The target is a metallo-beta-lactamase superfamily protein from leotiomyceta.

Target sequence: MVIGGVEYQYAPALYENGWKVRFPPTDDGNGLPATRVEFAALPSSNVMDLDGHHIKFYDAPHGDTDANSFLHLPELGLVVAGDIVYNGDCHQWLGEASTSEKRARWLEALSQIGALNPKTVVPGHTFTPALEANEAIARSMLESTKEYIQRFEEELKKVETKEELFERMQSWQPRWNTVLLIQGCAANIRAK

Starting binder sequence: VRYTREEYGRMAREAVREKFRVVEEAEAAGDFASAMDEIDRLDRRIVILFDAERTGADVSGVDL

Computed backbone of the complex, before any changes:
Amino acid sequence: MVIGGVEYQYAPALYENGWKVRFPPTDDGNGLPATRVEFAALPSSNVMDLDGHHIKFYDAPHGDTDANSFLHLPELGLVVAGDIVYNGDCHQWLGEASTSEKRARWLEALSQIGALNPKTVVPGHTFTPALEANEAIARSMLESTKEYIQRFEEELKKVETKEELFERMQSWQPRWNTVLLIQGCAANIRAK
Amino acid sequence: VRYTREEYGRMAREAVREKFRVVEEAEAAGDFASAMDEIDRLDRRIVILFDAERTGADVSGVDL
């Protein structure tokens, strides 16, 4: 079975019209590759070795997109969460998690990661440099990601327009970067 | 302070509407590259102006 998170984000149209536009290739290798890389399916076991450590692959119920996966390295207590986990310093992407069912499945993915009791979680989004690697910080990121989703649902019920939703979310976390918030507000108001 | 808190709030909300329009147009065209600098400028403008509304901070020296 192909785990969809990375393959989805690297799909030809999304890559060419979204990500490559924002992070164009450069001659010195900064930015995305000019030639899109090819993906392989995960092993049927969903396990591989890296330097004597097992990497376990999980297909998540949902994350901030329709297709997410995460990696667990049990011997290191490490979860590489991708865009399932944010660091509580930017507004989260809800342009694709635009139904209550998708958001509930994102919360389920967060619960699955939490149940692994990781010492370290690598988030998909952060503006905080040099994060400390400890269980308290890992729990804080999981809880912050969950709290954002729940707050967004609460505010969505109170408003009629995307501009009203934007302002409520911005007022709640007034110093967070709003780059991802615009499309989430638009999509969720349209879906009401 | 050259603008009142209320004027900063109005300017912030105008910038929000403009950012929605610019992002939506870029999505429809499949062309974020042309709009990326303006999207980033509007994001910075929105955050600064709402902060000025909330705090009364003088942002007259900030490139908005």

Nothing here is measured: the structures and every effect on binding are a model's predictions.

## Step 1: Phe20

What happens if the binder's Phe20, in helix 1, changes to Val? Predicted binding is greatly reduced. The ring rests against the target's Lys162, Glu163, Phe166, Ile182 and Cys185, and with Val the model cannot place the binder reliably. Val is probably too small to span this patch.

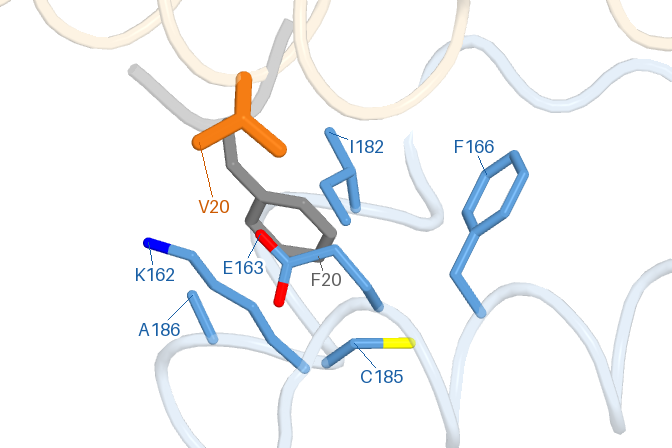
Phe20 to Val (old side chain gray, new orange, target blue) near target Lys162, Glu163, Phe166, Ile182, Cys185 and Ala186. Each close-up shows one of several predicted models, with close polar atoms joined by dashes; the text counts only contacts that most of the models share.

## Step 2: Glu6

How about Glu6 to Ala, early in the binder's helix 1? Predicted binding is essentially unchanged. Neither side chain makes lasting contact with the target, so the starting design remains the incumbent, the best so far.

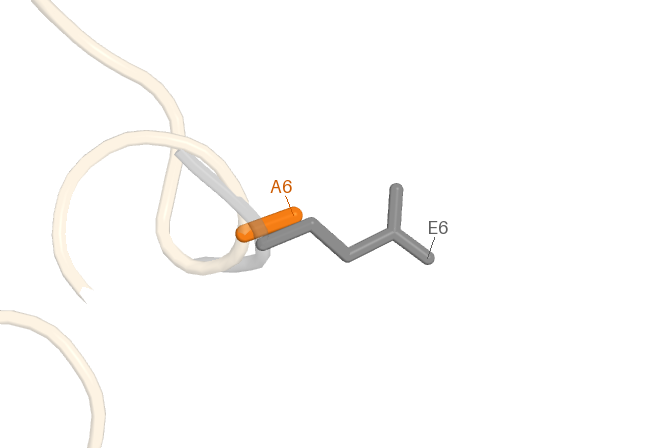
Glu6 to Ala, with no target residue close enough to draw.

## Step 3: Glu27

What does Glu27 to Asn do in helix 1? It scores about level with the incumbent and is not kept. Asn no longer lies against the target's Gln183 but still hydrogen-bonds to it, while binder Asp43 gains a bond to target Asn177. A negative charge seems unnecessary here.

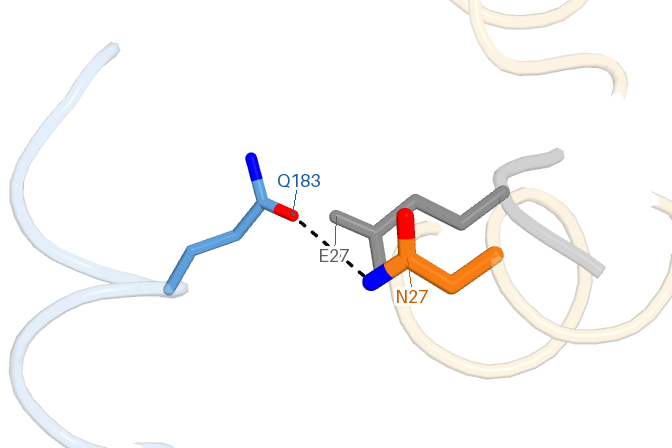
Glu27 to Asn beside target Gln183.

## Step 4: Glu24

How does Glu24 to Gln fare in the same helix? It is predicted to destabilize the complex severely. Glu24 forms a salt bridge with the target's Lys162, and with Gln the binder's placement becomes uncertain. Gln has nearly the same shape but is neutral, which points to the charge as what matters.

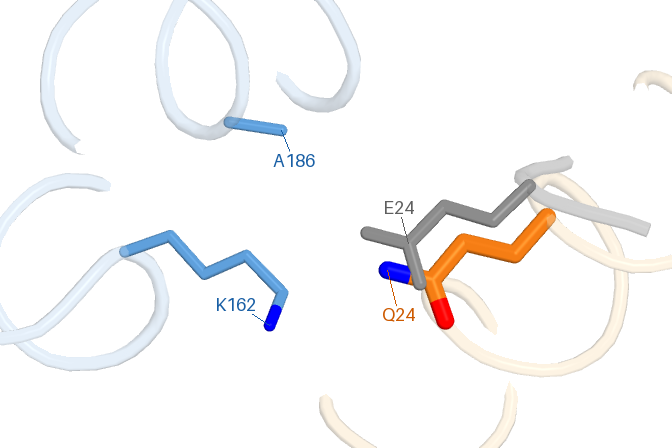
Glu24 to Gln near target Lys162 and Ala186.

## Step 5: Arg13 and Phe50

What follows from Arg13 to Lys in helix 1 together with Phe50 to Leu in helix 2? The variant scores below the incumbent. Arg13 makes a salt bridge with the target's Glu167, and Phe50 lies against Glu167 and Gln170; the variant has no dependable bound arrangement. Shorter reach or the missing ring could be responsible, but the two cannot be separated.

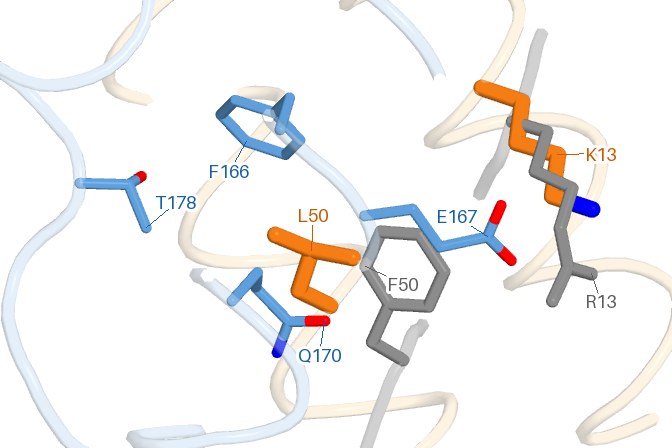
Arg13 to Lys and Phe50 to Leu near target Phe166, Glu167, Gln170 and Thr178.

## Step 6: Glu24 and Ala33

And if Glu24 to Gln is paired with Ala33 to Met in helix 2? By the model, this design is far less likely to bind. Ala33 only grazes the target's Val21, and the variant cannot be positioned with confidence. Gln24 alone has a similar effect, so we learn little about Met33.

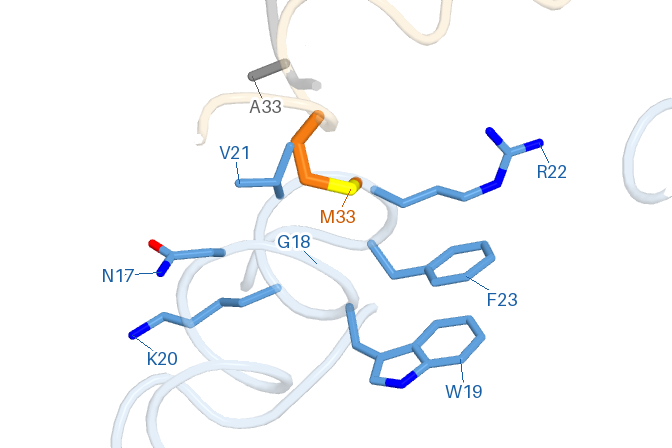
Ala33 to Met, overlaid on the earlier design's pose, near target residues Asn17 through Phe23.

## Step 7: Glu27

What about Glu27 to Tyr? Predicted binding is reduced. The ring leans on the target's Gln183 without the hydrogen bond that Glu and Asn make, though binder Lys19 gains one to target Thr178. A smaller polar side chain may suit this spot better.

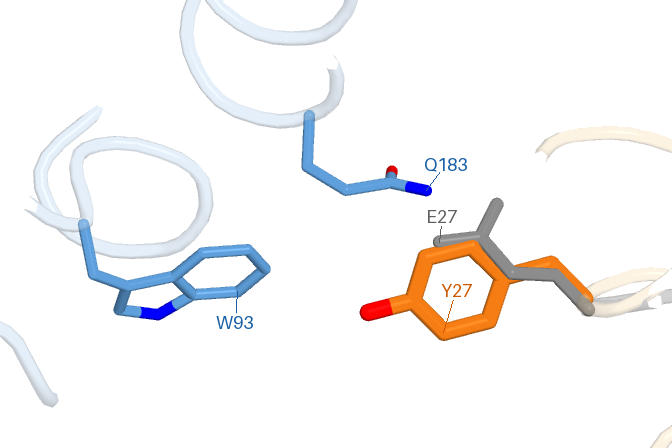
Glu27 to Tyr near target Trp93 and Gln183.

## Step 8: Phe20

How does the complex respond to Phe20 to Asp? The substitution is predicted to destabilize it. The model finds no convincing fit, plausibly because a small, charged group cannot replace a ring against the target's nonpolar Phe166 and Ile182.

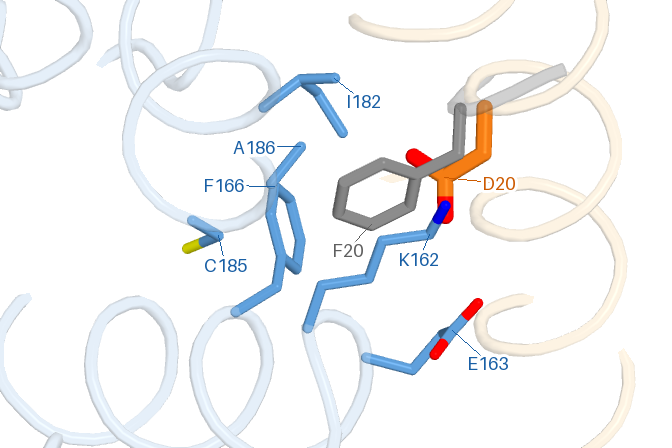
Phe20 to Asp, overlaid on the earlier design's pose, near target Lys162, Glu163, Phe166, Ile182, Cys185 and Ala186.

## Step 9: Arg17

What comes of Arg17 to Ser in helix 1? Predicted binding is improved, and this becomes the incumbent. Both side chains merely brush the target's Glu163. Binder Lys19 adds a hydrogen bond to target Thr178, but that also appears in step 7, so the contacts do not clearly explain the gain.

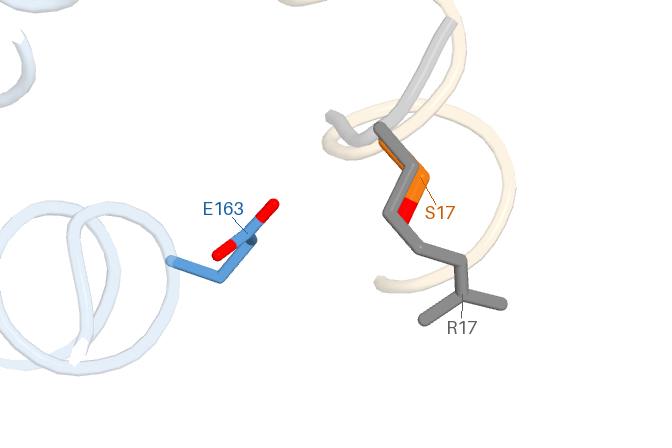
Arg17 to Ser beside target Glu163.

## Step 10: Asp43

With Ser17 in place, what does Asp43 to Lys do in helix 2? It scores far below the incumbent. Asp43 sits against a target loop at Thr178 and Val179, hydrogen-bonding to Thr178's backbone and side chain. Lys only skims the loop, and binder Lys19, Phe50 and Arg54 lose contacts too. A long, positive side chain probably cannot stand in for a compact hydrogen-bond acceptor.

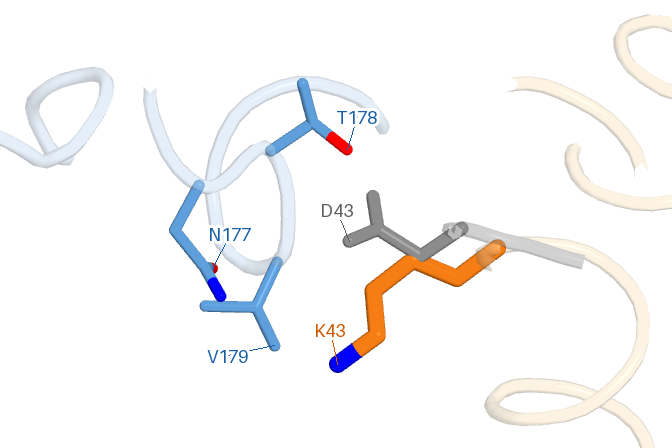
Asp43 to Lys near target Asn177, Thr178 and Val179.

## Step 11: Phe32 and Arg54

What if helix 2 takes both Phe32 to Tyr and Arg54 to Glu? Predicted binding is sharply reduced. Phe32 lightly contacts the target's Arg22 and Gln183, while Arg54 hydrogen-bonds to Gln170 and lies against Pro174. The variant's position is unresolved. Charge reversal is a plausible cause, but neither substitution is tested alone.

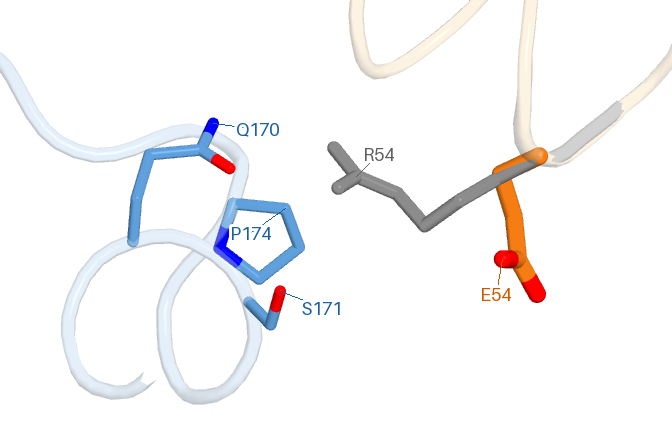
Arg54 to Glu, overlaid on the earlier design's pose, near target Gln170, Ser171 and Pro174.

## Step 12: Phe20

Where does Phe20 to Leu lead? The model makes this variant much less likely to bind. Phe20's patch now includes the target's Ala186, and Leu yields no trustworthy complex. Taken with Val and Asp, this suggests that the site needs a broad, flat ring and that being nonpolar is not enough.

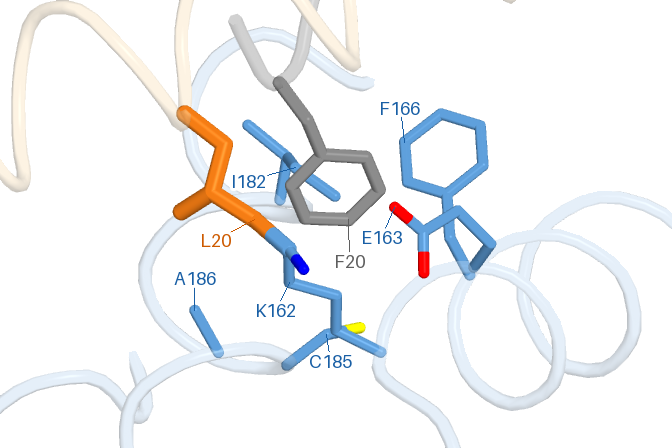
Phe20 to Leu near target Lys162, Glu163, Phe166, Ile182, Cys185 and Ala186.

## Step 13: Asp43

How does Asp43 to Asn compare? It scores below the incumbent. Asn keeps a hydrogen bond to the target's Thr178 but loses the one to its backbone, and binder Phe20 slips off target Cys185. Asp has two acceptor oxygens to Asn's one, which may explain the difference.

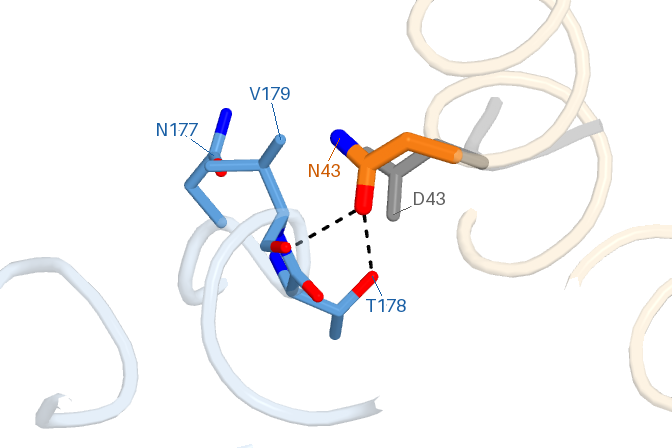
Asp43 to Asn near target Asn177, Thr178 and Val179.

## Step 14: Val23

What is the effect of Val23 to His in helix 1? It is predicted to stabilize the complex and is carried forward. Val contacts the target's Ile182 and Gln183, whereas His keeps only Ile182, and binder Glu27 loses its hydrogen bond to Gln183. That bond is evidently dispensable, and the contacts leave the gain unexplained.

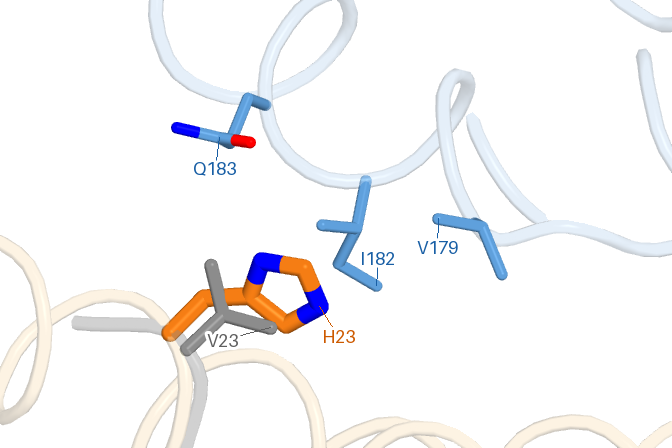
Val23 to His near target Val179, Ile182 and Gln183.

## Step 15: His23

And His23 to Met? Predicted binding falls steeply. Met contacts the target's Gln183 instead of Ile182, binder Lys19 loses both hydrogen bonds to target Thr178, and binder Phe20 leaves target Phe166. Val and His both contact Ile182, so that contact may help seat the helix.

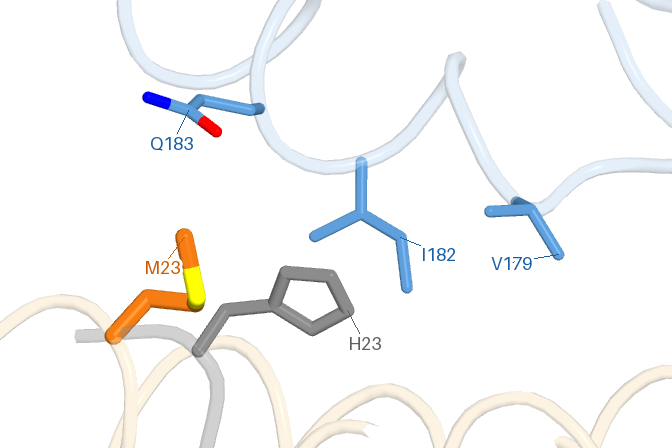
His23 to Met near target Val179, Ile182 and Gln183.

## Step 16: Ala15 and Lys19

What do Ala15 to Ser and Lys19 to Leu do together in helix 1? The pair scores above the incumbent and replaces it. Position 15 has no persistent target contact either way. Leu19 gives up Lys's hydrogen bonds to the target's Thr178 but stays against Ile182. A nonpolar partner may suit Ile182, though neither substitution can be credited alone.

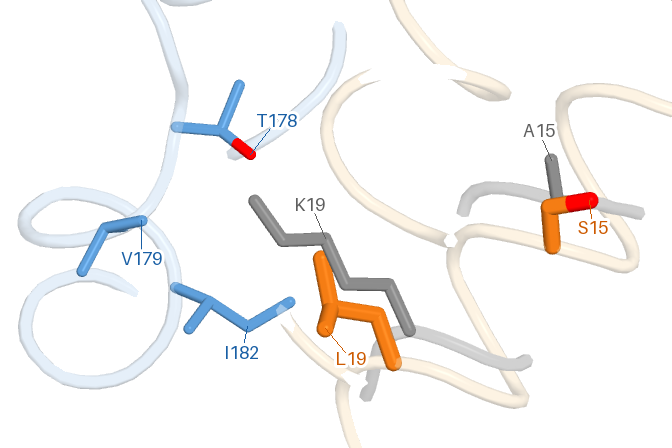
Ala15 to Ser and Lys19 to Leu near target Thr178, Val179 and Ile182.

## Step 17: Asp43

What happens with Asp43 to Thr? Predicted binding is greatly reduced. Asp43 now lies against the target's Asn177 and bonds twice to Thr178, whereas Thr makes only glancing contact with the loop. Binder His23 also loses a hydrogen bond to target Gln183 that it makes in the incumbent. New contacts, including a salt bridge from binder Asp51 to target Arg175, do not compensate. Like Lys and Asn, Thr apparently cannot reproduce the carboxylate's hold.

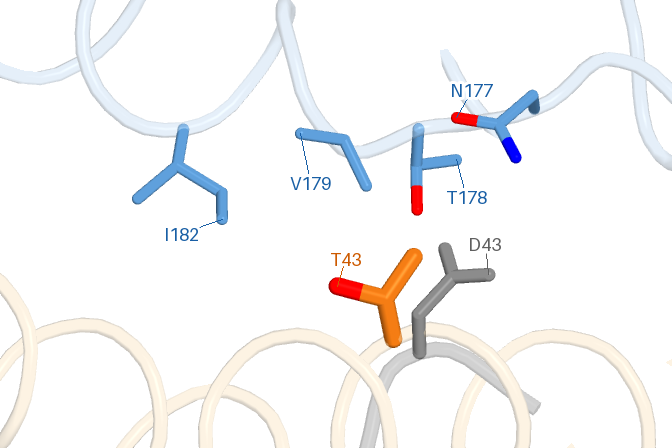
Asp43 to Thr near target Asn177, Thr178, Val179 and Ile182.

## What this target wants

The best design comes from step 16 and carries Ala15 to Ser, Arg17 to Ser, Lys19 to Leu and Val23 to His. It scores far above the start, with a confidently modelled interface.

Final binder sequence: VRYTREEYGRMARESVSELFRVHEEAEAAGDFASAMDEIDRLDRRIVILFDAERTGADVSGVDL

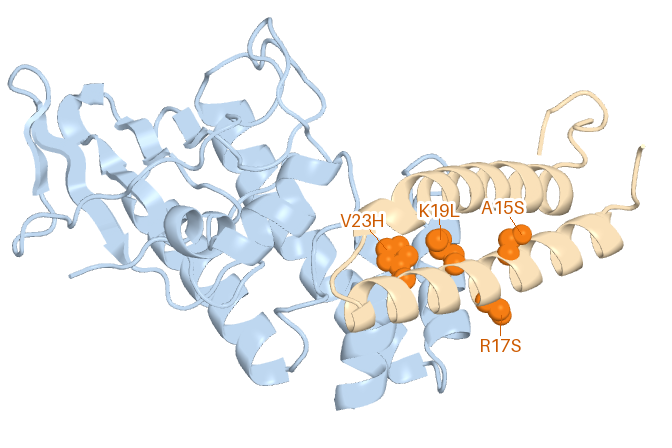
The final complex, with the target pale blue, the binder pale orange and side chains that differ from the start as orange spheres.

The predictions favor three anchors on the binder: Phe20's ring against the target's Phe166 and Ile182, Glu24's negative charge opposite Lys162, and Asp43's carboxylate at Thr178. Around them, they favor His23 beside the target's Ile182 and Gln183, Ser at binder position 17, and Leu19 together with Ser15.

Binder Arg13, Phe50 and Arg54 hold the target's Glu167 and Gln170 and seem worth keeping, though they are changed only in paired substitutions. Binder Val16 and Ile46 add untested nonpolar contact with target Phe166.

The predictions argue against shrinking Phe20, neutralizing Glu24, replacing Asp43, or putting Met at binder position 23 or Tyr at 27.